Biochemist: The target is a halobacterial output domain-containing protein from Haloferacales.

Target sequence: MRNSQSRPIGDDECVSDAVMEAVAAASEQSPMALPPLGDSVDMEFVDQLFVPSTTIRSIRFSYAGHDIVLARDQIRVH

Starting minibinder: SYFIVEYPGKDPEKYLESAKRFVDMYKTMGLSELQRRYFFSALRGLRKAVEEVYRENPSPEAKEALELIDAILN

Structural biologist: All structures and binding outcomes here are computed, not measured.

Biochemist: In the model, does mutating the binder's Phe3 to Leu and Tyr15 to Met tighten or loosen the complex?

Structural biologist: It loosens the modelled complex, so we keep the starting design. Loop residue Phe3 lies against the target's Val46, Leu49 and Ile59, while Tyr15 in the first helix only grazes target Thr55. The mutant cannot be placed reliably. Leucine may underfill that hydrophobic patch, but the two mutations aren't separated.

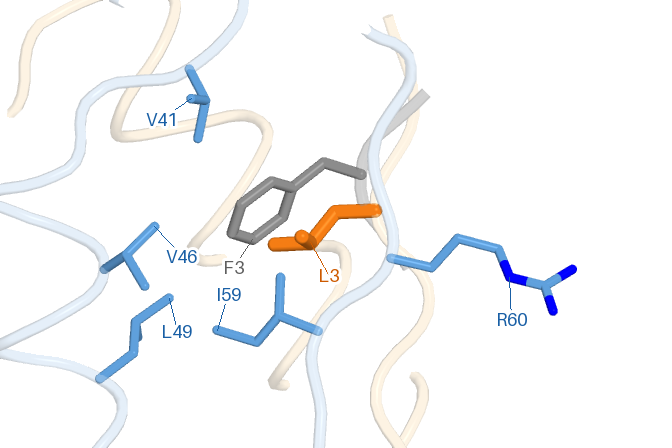
Phe3 to Leu near target Val46, Leu49 and Ile59, with the old side chain gray, the new one orange and target residues blue. Throughout, dashed lines are the polar contacts of just the one model drawn; the discussion ignores those that don't recur across predictions.

Biochemist: Say what Tyr15 to Glu with Arg21 to His does to the interaction.

Structural biologist: It tightens the predicted interaction, and this becomes the working design. Glu15 hydrogen-bonds to target Thr55. Further along the helix, Arg21 rests against target Val51 and Ser53; histidine keeps Val51, adds Thr54 and hydrogen-bonds to Ser53. Either new bond to this polar loop could help.

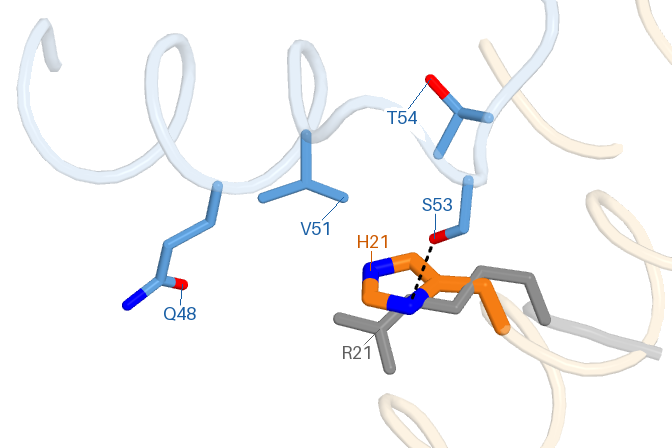
Arg21 to His, with target Val51, Ser53 and Thr54.

Biochemist: Does Tyr2 to Glu strengthen or weaken the complex?

Structural biologist: It weakens it greatly in the prediction, leaving no dependable pose, and is dropped. Near the binder's N-terminus, Tyr2 covers the target's Arg60, Phe61 and Ser62 and hydrogen-bonds to its Asp67. Glutamate lacks the broad ring and probably repels that aspartate.

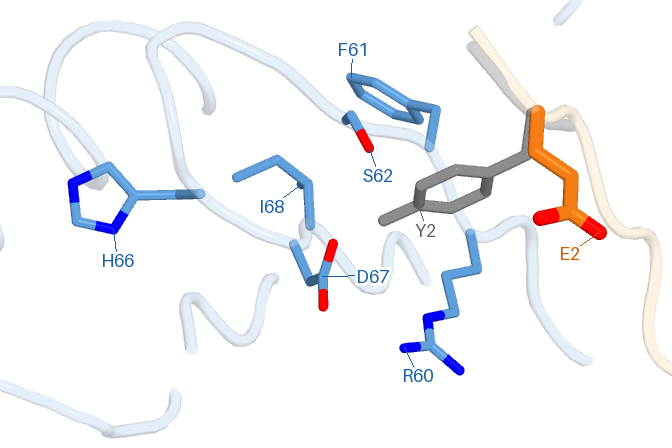
Tyr2 to Glu, with target Arg60, Phe61, Ser62 and Asp67.

Biochemist: Estimate whether Gln35 to Tyr improves, impairs or maintains binding.

Structural biologist: It likely impairs predicted binding, so glutamine stays. From the second helix, Gln35 touches target Phe45 and hydrogen-bonds to target Asp42. Tyrosine touches both but loses the bond, which suggests that this acidic spot wants a polar partner more than extra bulk.

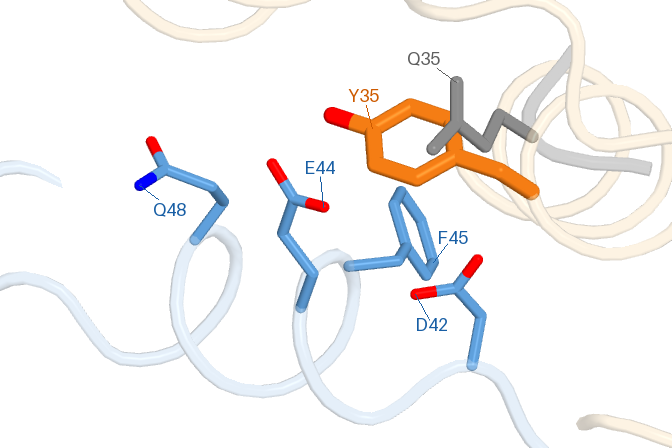
Gln35 to Tyr, with target Asp42 and Phe45.

Biochemist: Do Glu17 to Met and Met29 to Arg tighten or loosen the modelled complex?

Structural biologist: They loosen it sharply, and neither is kept. Glu17 in the first helix meets target Ser53, and loop residue Met29 lies against target Phe45 and Gln48. The model can't settle on a pose for the mutant. A charge may sit poorly against Phe45, though Met17 could also be responsible.

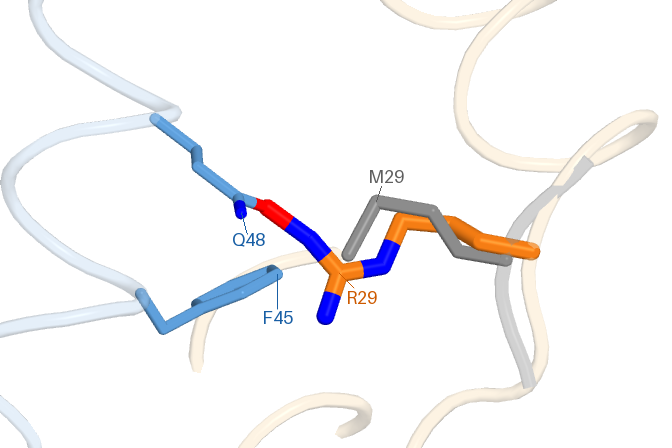
Met29 to Arg, with target Phe45 and Gln48.

Biochemist: What do Ile4 to Glu, Tyr7 to Phe, Glu15 to Phe and Ser18 to Ile do together?

Structural biologist: Nothing notable; the predicted interaction holds, and the working design stays. Strand position 4 still pairs with target Arg60 through its backbone, which needs no particular side chain. Phe7 keeps target Ile56 but lets go of Thr55. Positions 15 and 18 lose their hydrogen bonds to the target's loop, while Ile18 touches its Thr54 and Ile56. Hydrophobic contact may offset the lost bonds.

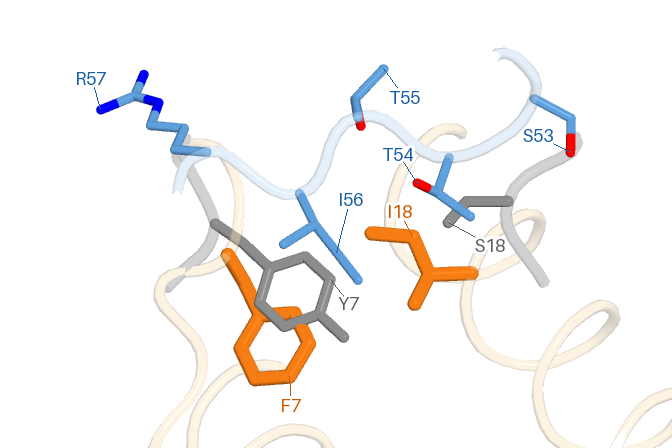
Ser18 to Ile and Tyr7 to Phe, with target Thr54, Thr55 and Ile56.

Biochemist: Do Glu6 to Tyr and Ser18 to Ala strengthen or weaken the complex?

Structural biologist: They weaken the computed complex severely and are discarded. Glu6 pairs backbone to backbone with the target strand at Arg57 and Ser58, whereas Tyr6 merely brushes its Ile56. Ala18 loses serine's hydrogen bonds to target Thr55. The lost strand pairing plausibly matters, but I can't assign it to either mutation.

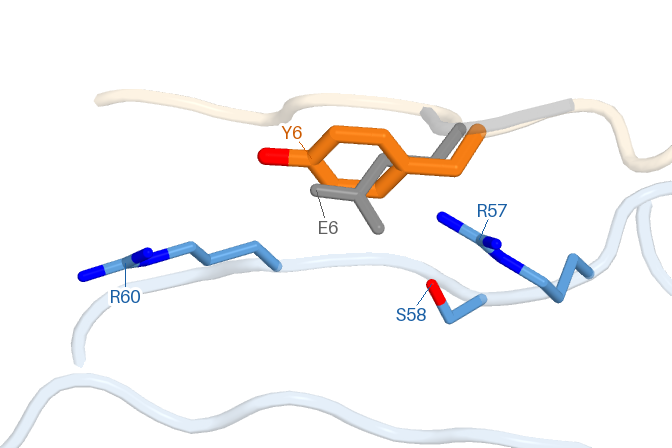
Glu6 to Tyr, with target Arg57, Ser58 and Arg60.

Biochemist: What is your estimate for Tyr38 to Gln?

Structural biologist: It likely improves predicted binding by a wide margin, and joins the working design. Tyr38 in the second helix contacts target Val41, Asp42 and Phe45. Glutamine keeps the hydrogen bond to Asp42's backbone and the Phe45 contact, while binder Leu34 now reaches Val41 and Asp42. Perhaps the slimmer side chain lets the helix settle better, though the contacts don't fully explain so large a gain.

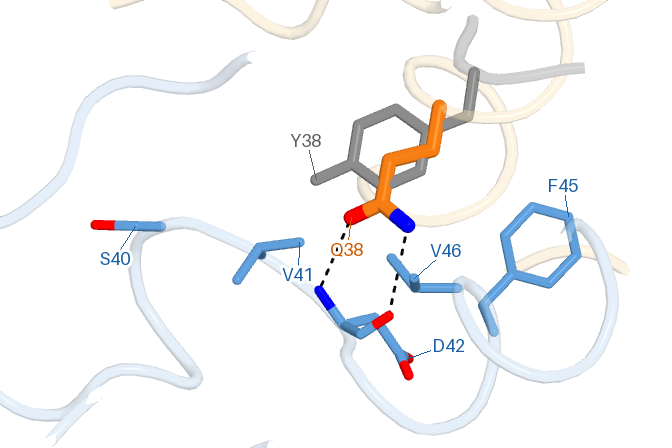
Tyr38 to Gln, with target Val41, Asp42 and Phe45.

Biochemist: Do Pro8 to Glu, Ser18 to Thr, Met25 to Leu and Gln35 to Arg tighten or loosen the complex?

Structural biologist: They tighten it in the model, and all four carry forward. Arg35 replaces a hydrogen bond with salt bridges to the target's Asp42 and Glu44. Just past the binder's strand, Glu8 gains a backbone hydrogen bond to target Thr55, plausibly because it has the amide hydrogen that proline lacks. Thr18 preserves serine's bonds to Thr55, and Leu25 stays on target Phe45 while trading Leu49 for Gln48. The credit belongs to the set.

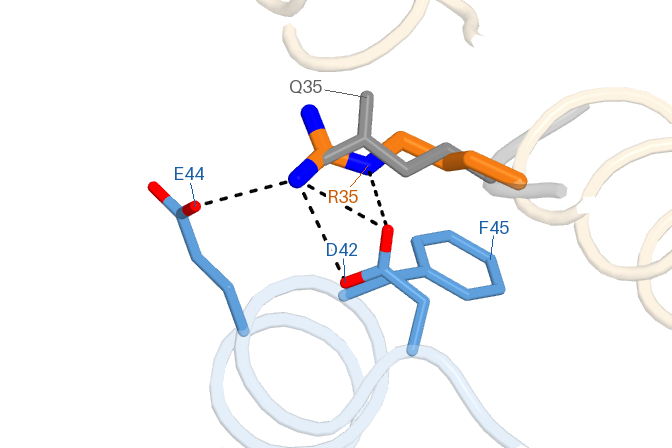
Gln35 to Arg, with target Asp42, Glu44 and Phe45.

Biochemist: Say what Val5 to Leu with Glu8 to Asp does.

Structural biologist: It loosens the predicted interaction, so we keep neither. In the strand, Leu5 retains valine's contacts with target Ile56 and Ile59 and adds Leu49. Asp8 makes the same contacts as glutamate. That leaves the loss unexplained, although valine's branched shape generally suits a strand better.

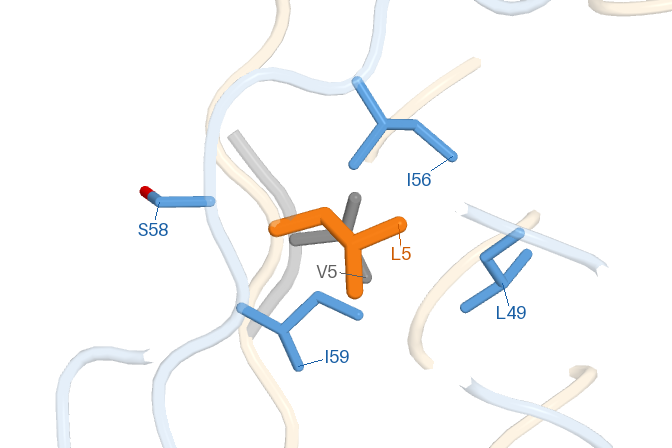
Val5 to Leu, with target Leu49, Ile56 and Ile59.

Biochemist: Do Tyr7 to Asn, Thr18 to Ser, Leu25 to Thr and Gln38 to Asp strengthen or weaken the complex?

Structural biologist: They weaken it substantially in the model and are set aside. Asn7 leaves target Ile56, Thr25 loses target Gln48, and Asp38 loses target Ser40 and Val41 while bringing negative charge near Asp42. Ser18 keeps threonine's hydrogen bonds, so I suspect the other three more.

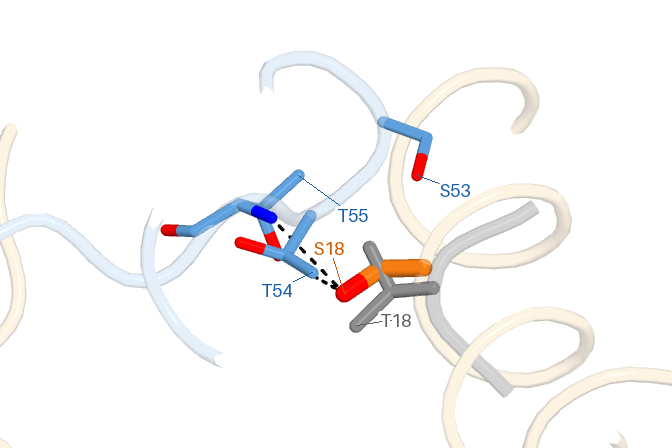
Thr18 to Ser, with target Ser53, Thr54 and Thr55.

Biochemist: Does Glu6 to Phe improve, impair or maintain binding?

Structural biologist: It likely maintains predicted binding, and Glu6 stays. Phenylalanine gives up the salt bridge to target Arg57 and the side-chain bond to Ser58, but keeps the backbone pairing and leans on target Arg60. The pairing seems to matter more than the charge, and an aromatic ring alone can't explain the earlier Tyr6 result.

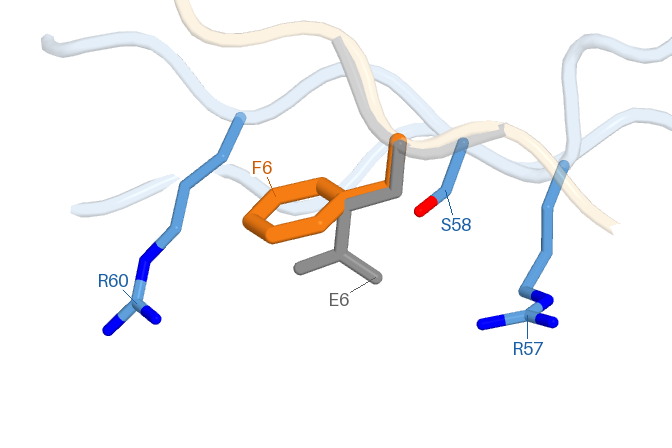
Glu6 to Phe, with target Arg57, Ser58 and Arg60.

Biochemist: Do Ile4 to Trp, Tyr7 to Val, His21 to Phe and Phe22 to Leu tighten or loosen the modelled complex?

Structural biologist: They loosen it, and the working design stands. Trp4 keeps the backbone pairing, but Val7 shifts from target Ile56 to Thr55. Phe21 cannot make histidine's hydrogen bond to the backbone of target Gln48, and Leu22 hardly reaches target Leu49, which Phe22 contacts. Any of these losses could contribute.

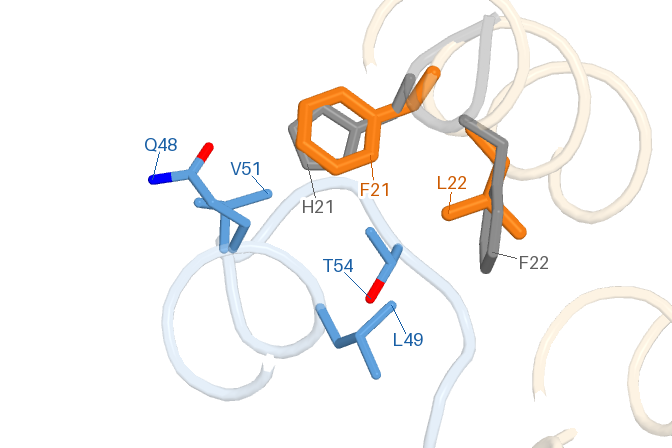
His21 to Phe and Phe22 to Leu, with target Gln48, Leu49, Val51 and Thr54.

Biochemist: What do Val5 to Ala, Glu6 to Asp, Glu8 to Gln and Leu25 to Gln do to the interaction?

Structural biologist: They loosen the predicted interaction drastically, with no trustworthy pose, and none is kept. Alanine offers less to target Ile56 and Ile59, aspartate is a poor strand former, and Gln25 would put a polar group on target Phe45. With Gln8 also altering a residue beside target Arg57, the cause stays uncertain.

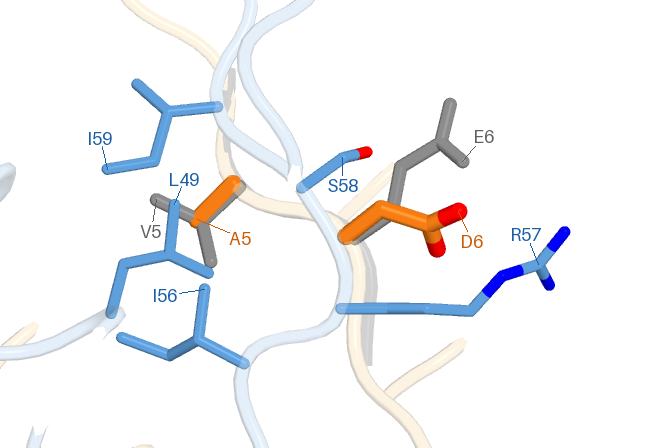
Glu6 to Asp and Val5 to Ala, with target Ile56, Arg57, Ser58 and Ile59.

Biochemist: Do Phe3 to His and Glu8 to Leu strengthen or weaken the complex?

Structural biologist: They weaken it greatly in the prediction and are dropped. Phe3 nestles among the target's Val41, Phe45, Val46, Leu49 and Ile59; the more polar histidine abandons them for Arg60. Leu8 loses the backbone bond to target Thr55 and the contact with Arg57. Together with the Leu3 round, this points to Phe3 as an anchor, though neither round changes it alone.

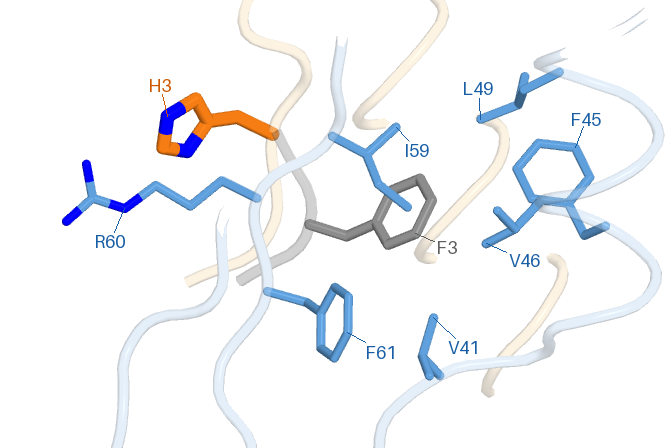
Phe3 to His, with target Phe45, Val46, Leu49, Ile59 and Arg60.

Biochemist: Estimate the effect of Tyr7 to Phe by itself.

Structural biologist: It likely maintains predicted binding, so Tyr7 remains. Either ring rests on target Ile56, suggesting that the hydroxyl adds little.

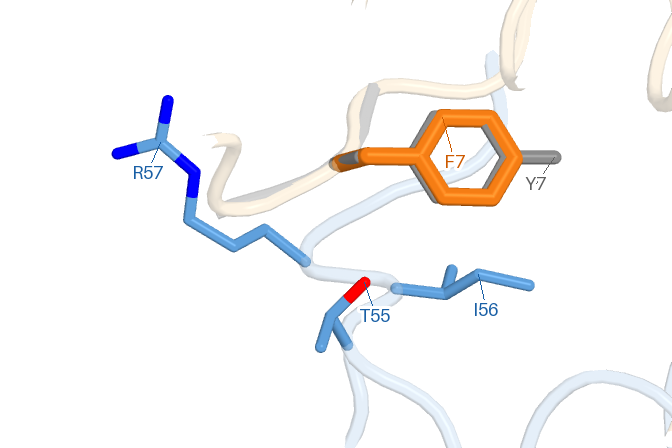
Tyr7 to Phe, with target Thr55, Ile56 and Arg57.

Biochemist: Which design is best overall?

Structural biologist: The working design with Glu8, Glu15, Thr18, His21, Leu25, Arg35 and Gln38. Its modelled interface is confident, and it is predicted to bind far better than the starting design.

Final sequence: SYFIVEYEGKDPEKELETAKHFVDLYKTMGLSELRRRQFFSALRGLRKAVEEVYRENPSPEAKEALELIDAILN

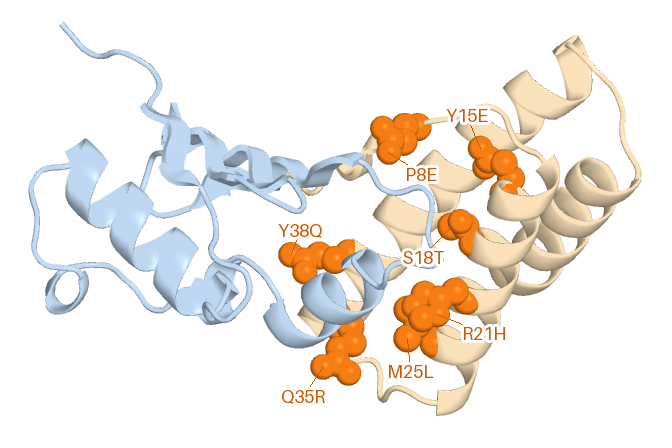
The whole final complex, with the target pale blue, the binder pale orange and side chains that differ from the start as orange spheres.

Biochemist: What does this target want from a binder?

Structural biologist: The predictions favor a binder strand that pairs with the target's Arg57 to Arg60 through positions 4 and 6, where side chains have some freedom. Around it they favor Tyr2 reaching target Asp67, Phe3 and Val5 on the hydrophobic patch, and an aromatic ring at 7. Binder Phe22, Leu25 and Met29 cover target Leu49 and Phe45, while His21 and a small hydroxyl side chain at 18 supply hydrogen bonds, though the latter seems replaceable. Near the target's Asp42 and Glu44, they favor Gln38, the clearest single gain, and Arg35, which comes as part of a set.

They disfavor glutamate at 2 and tyrosine at 35 or 38. Less certainly, because those mutations come in groups, they argue against shrinking the hydrophobic side chains or making them polar, and against an acid at 38.